# Fitting a minibinder to a VapC toxin

This site poses a problem of mixed chemistry: a binder has to cover small and aliphatic side chains while accommodating the aspartates and arginines around them. The target is a type II toxin-antitoxin system VapC family toxin from Rhizobium, possibly a single domain of it. The structures here are models, so every effect on binding is a prediction rather than a measurement.

Target sequence: MKILLDTPVLLWVAADSVELDEPARRLILDDGNDLYFSAASIWEIGLRGASSFDGPPVDVRMLRRGLLDAGYREVPLRSEHAMAVGDFEDLPVDSFARLLLAQARYEGLLLMTAKPGLIAQKAGILPI

Starting 67-residue binder: MTMEERLEELIRAFVREAAKGEGSRNSPEMREIASRLRRLVAKGPKTKEEAFLILRSYFLLGYKELQ

Predicted starting complex, target first:
Amino acid sequence: MKILLDTPVLLWVAADSVELDEPARRLILDDGNDLYFSAASIWEIGLRGASSFDGPPVDVRMLRRGLLDAGYREVPLRSEHAMAVGDFEDLPVDSFARLLLAQARYEGLLLMTAKPGLIAQKAGILPI
Amino acid sequence: MTMEERLEELIRAFVREAAKGEGSRNSPEMREIASRLRRLVAKGPKTKEEAFLILRSYFLLGYKELQ
Repeated sequence: MKILLDTPVLLWVAADSVELDEPARRLILDDGNDLYFSAASIWEIGLRGASSFDGPPVDVRMLRRGLLDAGYREVPLRSEHAMAVGDFEDLPVDSFARLLLAQARYEGLLLMTAKPGLIAQKAGILPI
Repeated sequence: MTMEERLEELIRAFVREAAKGEGSRNSPEMREIASRLRRLVAKGPKTKEEAFLILRSYFLLGYKELQ
């Protein structure tokens, strides 16, 4: 599978958080999966701080370096992603979450998320 | 020892040293652990398990309390 991690899940994986349950952990550890992170998540963490996601303070530059060196693939922000956000304006989630869903749909990735508002979409979602 | 086992050992040592208090984060012991972690992560992952541990190593090394 090609899996895009949403921002909280990305931090849970990096911290080896107890929030990352066993089924999700198995997917992250499966050599058959390709793992992705978005430049938008890097921006969100830099803007809000990791504490907005119940995480410890994190150096976002070290986080991104670690993701790349761990073989995760970065999804850059493209105008096509930004234009597609309007398709989700009625979702009960913030603008960053909508952008991540738009990116996942446009790039053909599964969005791994625990957000109830995203899980209700079902299509292209990998619920945890 | 495998790369996984080396990373796990160094991560545990890092956490133990950090738990000794704020001053321990700049101790010679902590500096040596961090140096060994940095050298090992630079080799890159061959598996998702190694990738997971490399990512966690970067996360620990980037924690602002090490400044």

Each design is compared with the parent sequence, meaning the best binder up to that point.

## The face of the fourth helix

K48E+Y58R scores far below the parent sequence. In the parent, binder Lys48 lies against target Leu29, Asp30, Asp31 and Leu35, and hydrogen bonds to Asp31 and the Asn33 backbone. Binder Tyr58 covers target Met62, Arg65, Gly66 and Asp69, with a hydrogen bond to that aspartate. The variant has no reliable modelled placement. Glutamate beside aspartates could be repelled, but either substitution may be responsible.

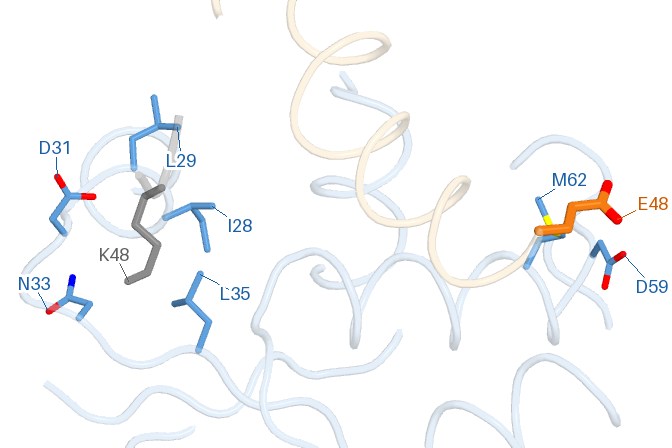
K48E overlaid on the parent's pose near target Leu29, Asp31 and Asn33, with the old side chain gray, the new one orange and target residues blue. Only one of the repeated predictions is pictured each time, with dashes for its possible hydrogen bonds; only those that persist from model to model count as bonds in the text.

Y58V alone scores below the parent. Valine keeps only the contact with target Gly66 and cannot hydrogen bond to Asp69. Binder Leu55 picks up target Val13, apparently too little compensation for the lost ring.

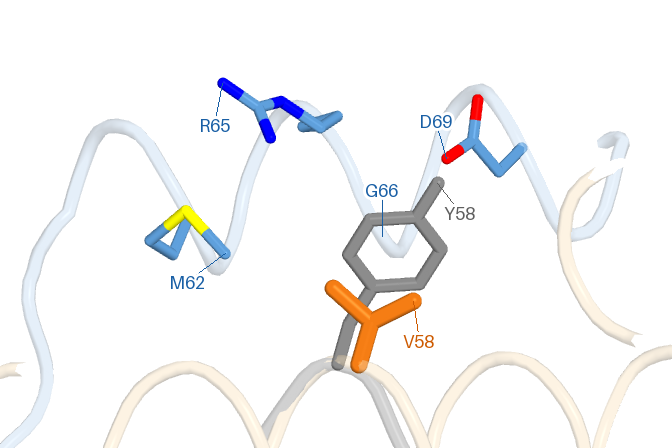
Y58V beside target Met62, Arg65, Gly66 and Asp69.

With L55E+R56Y, the design scores far below the parent. Binder Leu55 normally nestles among target Ala14, Gly66, Leu67 and Tyr72, while binder Arg56 forms a salt bridge with target Asp16. No convincing complex emerges for the variant. Burying a carboxylate in that largely nonpolar patch should be costly, though the positive charge at 56 disappears too.

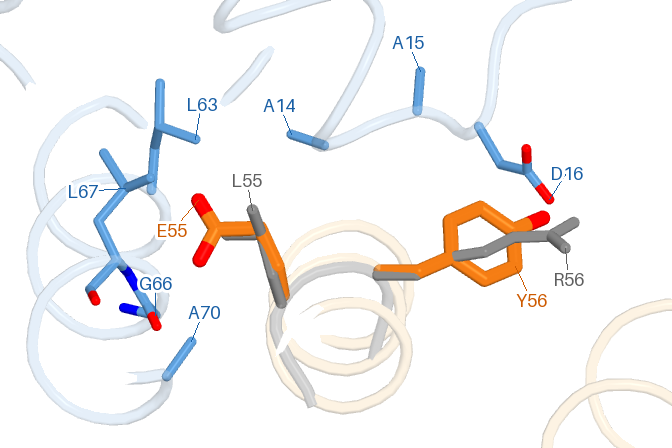
L55E+R56Y overlaid on the parent's pose near target Ala14, Asp16 and Leu67.

P45A+Y58A scores about level with the parent, which is retained. Binder Ala58 only grazes target Met62 and Gly66, and binder Leu55 loses Gly66. However, Ala45, in the binder loop before the helix, keeps proline's contact with target Ala70 and adds a backbone-to-backbone hydrogen bond with Asp69. Binder Val41 and Ile54 also reach that aspartate. Alanine has the backbone NH that proline lacks, so the new bond may offset losing tyrosine, although the effects are not separated.

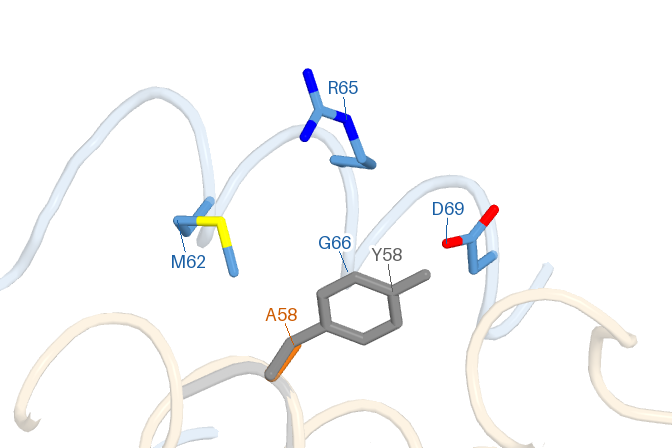
Y58A with target Met62, Arg65, Gly66 and Asp69.

The design with L55I+R56S scores far below the parent. It has no dependable pose to inspect. Isoleucine stays hydrophobic but branches closer to the backbone, which may spoil the fit at target Leu67 and Tyr72. Serine cannot replace arginine's salt bridge to target Asp16, so either change could matter.

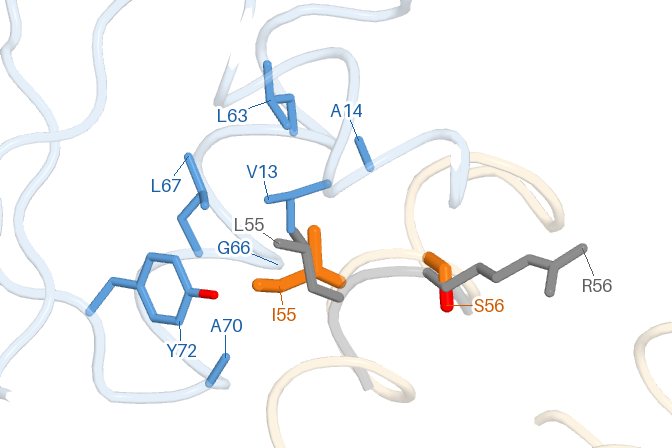
L55I+R56S near target Ala14, Leu67 and Tyr72.

## Along the target's proline loop and Leu29

F59L+L61I leaves the score essentially unchanged and is not carried forward. Binder Leu59 keeps phenylalanine's contacts with target Ala14, Ala15 and Val58 but loses Pro56, as does binder Tyr63. Meanwhile, binder Ile61 sits more firmly on target Met62, and binder Phe52 gains target Ile28. These small hydrophobic gains and losses plausibly cancel.

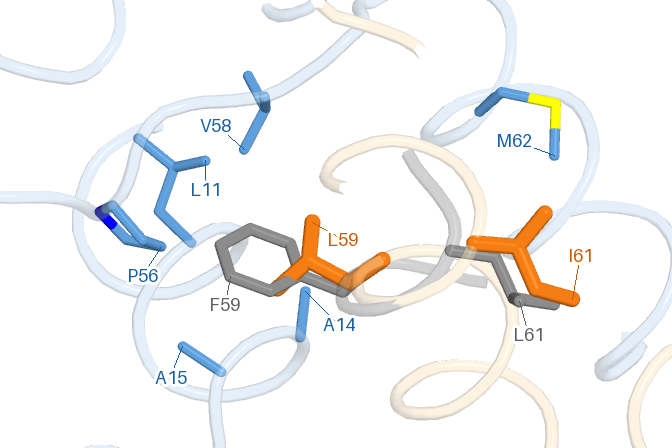
F59L+L61I among target Ala14, Ala15, Pro56, Val58 and Met62.

E49M+Y63W scores above the parent and becomes the new parent sequence. Binder Glu49 hardly reaches target Leu29, whereas methionine packs against it, giving a nonpolar side chain a nonpolar partner. Binder Trp63 makes less contact with target Pro56 and Pro57 than tyrosine does. The contacts therefore point toward Met49, but neither substitution is tested alone.

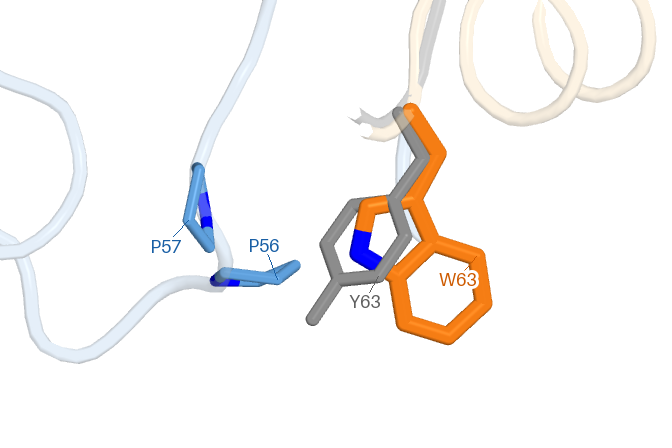
Y63W next to target Pro56 and Pro57.

## The middle of the helix

R56K+Y58F scores below this parent. Binder Lys56 forms a salt bridge with target Asp16, which Arg56 merely lies against in the current parent. Binder Phe58 covers the same target residues as tyrosine but has no hydroxyl to bond with Asp69. That missing bond is a reasonable suspect, though lysine may carry its own cost.

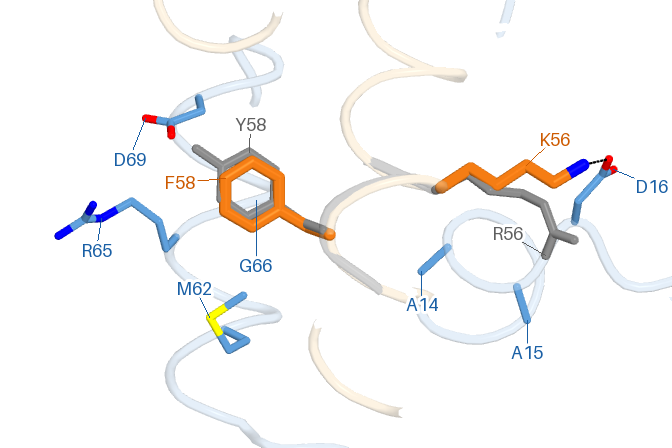
R56K+Y58F with target Asp16, Met62, Arg65 and Asp69.

For Y58I+Q67K, the score falls far below the parent's. Like valine, binder Ile58 touches only target Gly66, giving up Met62, Arg65 and Asp69. Binder position 67 has no persistent target contact as either glutamine or lysine. The visible damage is at 58, but the pair does not isolate it.

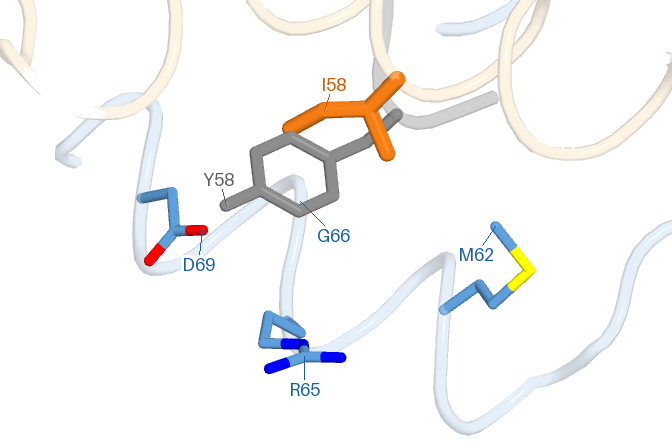
Y58I facing target Met62, Arg65, Gly66 and Asp69.

Y58R by itself scores far below the parent. The arginine forms a salt bridge with target Asp69 and still contacts Arg65 and Gly66, but loses Met62. It may suffer from both reduced nonpolar coverage and the positive charge of target Arg65. A new salt bridge does not guarantee better predicted binding.

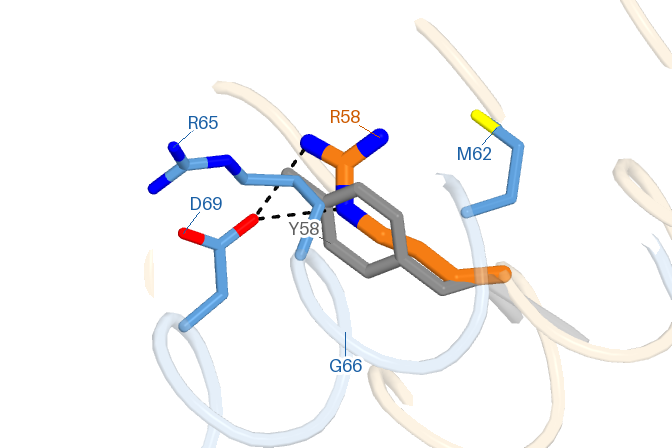
Y58R near target Arg65, Gly66 and Asp69.

S57A scores above the parent and is kept, joining Met49 and Trp63. Neither serine nor alanine holds a steady target contact here, although binder Lys48 gains a hydrogen bond to the backbone of target Asp31. Alanine favors helices more than serine does, so it may help indirectly by steadying the contact helix.

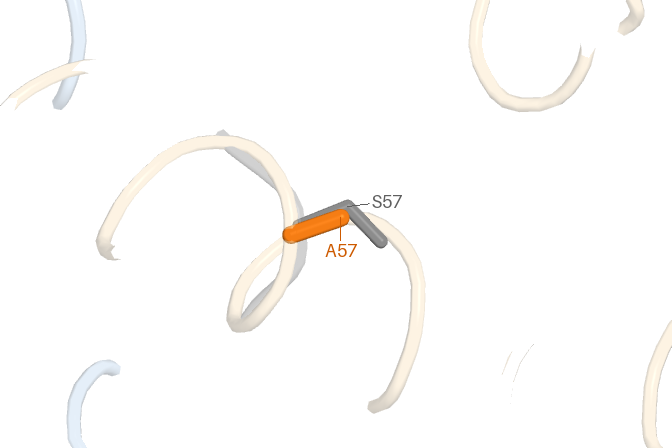
S57A, with no target residue close enough to draw.

## The supporting helices and the flanks of the interface

E22P+V41I scores below the updated parent. These positions, in the binder's second and third helices, make no lasting target contact before or after, so the contacts do not explain the drop. Proline could disturb its helix, or isoleucine could crowd the fold.

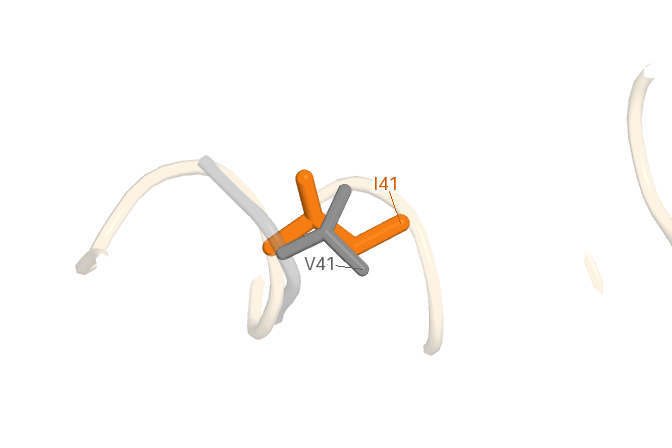
V41I, with no target residue within drawing range.

With K48F alone, the design scores far below the parent. Phenylalanine still lies against target Leu29, Asp30 and Asp31, but Leu35 is lost, along with the hydrogen bonds to Asp31 and Asn33. Binder Pro45 also lets go of target Ala70. This site appears to need lysine's flexible reach and hydrogen-bonding amine, which a ring cannot supply.

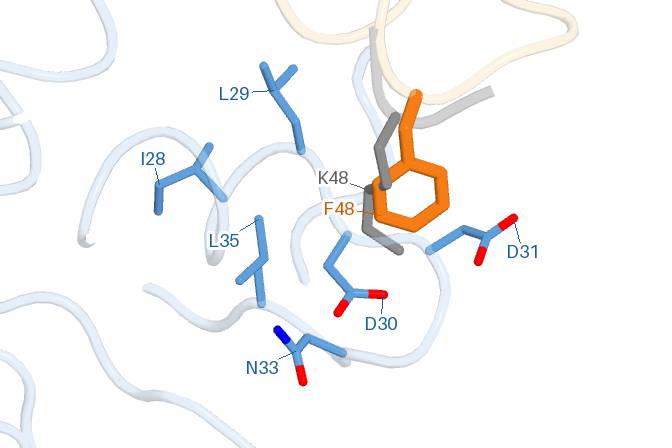
K48F among target Leu29, Asp30, Asp31, Asn33 and Leu35.

L55I+G62N also scores far below the parent. Binder Ile55 keeps target Ala14, Leu67 and Tyr72, trading Gly66 for Val13 and Ala70. Where binder Gly62 only brushes the target, asparagine rests on Met62 and hydrogen bonds to the Asp59 backbone. Yet binder Leu66 loses target Val58 and Asp59, suggesting that the added bulk or altered branching shifts the helix. Both designs containing Ile55 fare badly, but each carries a second substitution.

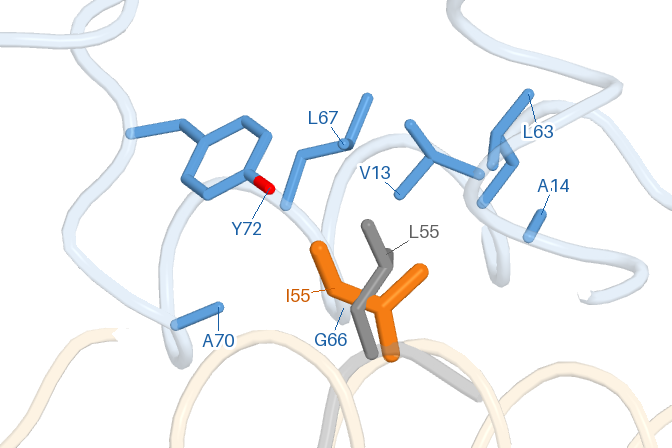
L55I with target Val13, Ala14, Gly66, Leu67, Ala70 and Tyr72.

T47I+R56Q gives a score far below the parent's. Binder Ile47 presses on target Asp31, which threonine scarcely touches, and binder Gln56 stays against target Asp16 without arginine's charge. Binder Ile54 gains target Asp69 and Ala70, but Lys48 loses its bond to the Asp31 backbone and Leu66 loses target Val58 and Asp59. Both substitutions seem poorly matched to their neighboring aspartates, and their effects cannot be separated.

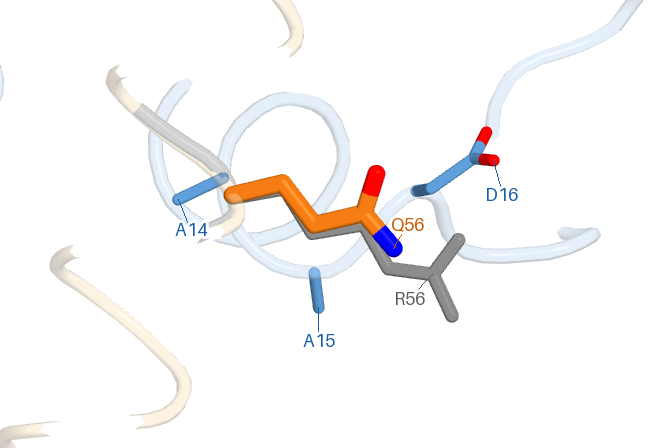
R56Q near target Ala14, Ala15 and Asp16.

G23E+E65K scores above the parent and is carried forward. Binder Glu65 makes only glancing contact with the like-charged target Asp59, whereas lysine packs against it and forms a salt bridge. This charge reversal is the likeliest explanation. Binder position 23 has no steady target contact either way, though replacing glycine could stabilize the second helix.

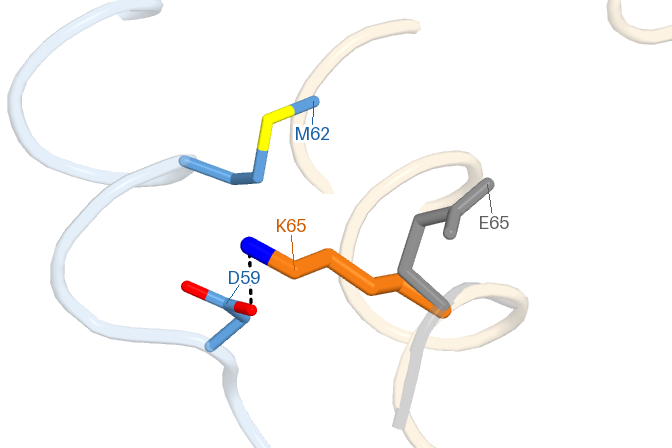
E65K beside target Asp59 and Met62.

## The whole interface

The best design combines G23E+E49M+S57A+Y63W+E65K. It scores far above the starting binder, and its interface is predicted with confidence.

Final sequence: MTMEERLEELIRAFVREAAKGEESRNSPEMREIASRLRRLVAKGPKTKMEAFLILRAYFLLGWKKLQ

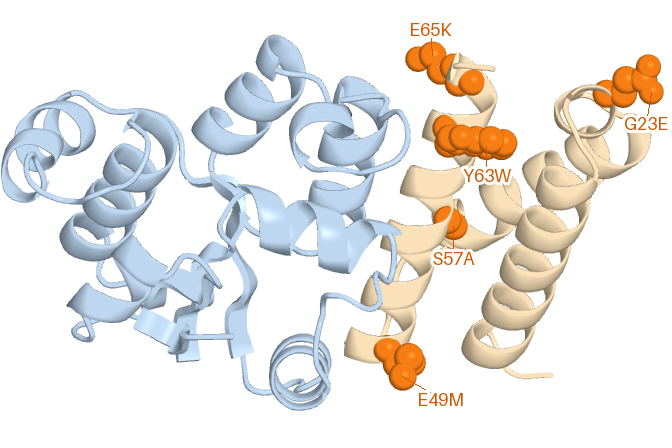
The final complex, with the target pale blue, the binder pale orange and side chains that differ from the start as orange spheres.

The predictions favor a helix with a hydrophobic center and carefully placed polar groups. That center includes binder Phe52 on target Val13 and Leu29, Leu55 among Ala14, Leu67 and Tyr72, and Phe59 on Ala14, Ala15, Pro56 and Val58. Leucine appears tolerable at 59, at least alongside Ile61. Binder Met49 extends the packing at target Leu29, Pro45 and Ala51 cover Ala70, and Leu66 rests on Pro57 through Asp59.

For polar contacts, the models favor binder Lys48 at target Asp31 and Asn33, Lys65 opposite Asp59, and Tyr58 supplying both a ring and a hydrogen bond to Asp69. Binder Arg56 ends up bonded to the target Ala15 backbone. Every design replacing it scores lower, though always with another change present. Helix-friendly alanine is preferred to serine at binder position 57.

The predictions argue most directly against phenylalanine at binder position 48 and arginine or valine at 58, where alanine holds level only in company with Ala45. Paired substitutions also suggest avoiding an acid at 48, glutamate or isoleucine at 55, isoleucine at 58, and added bulk at 62.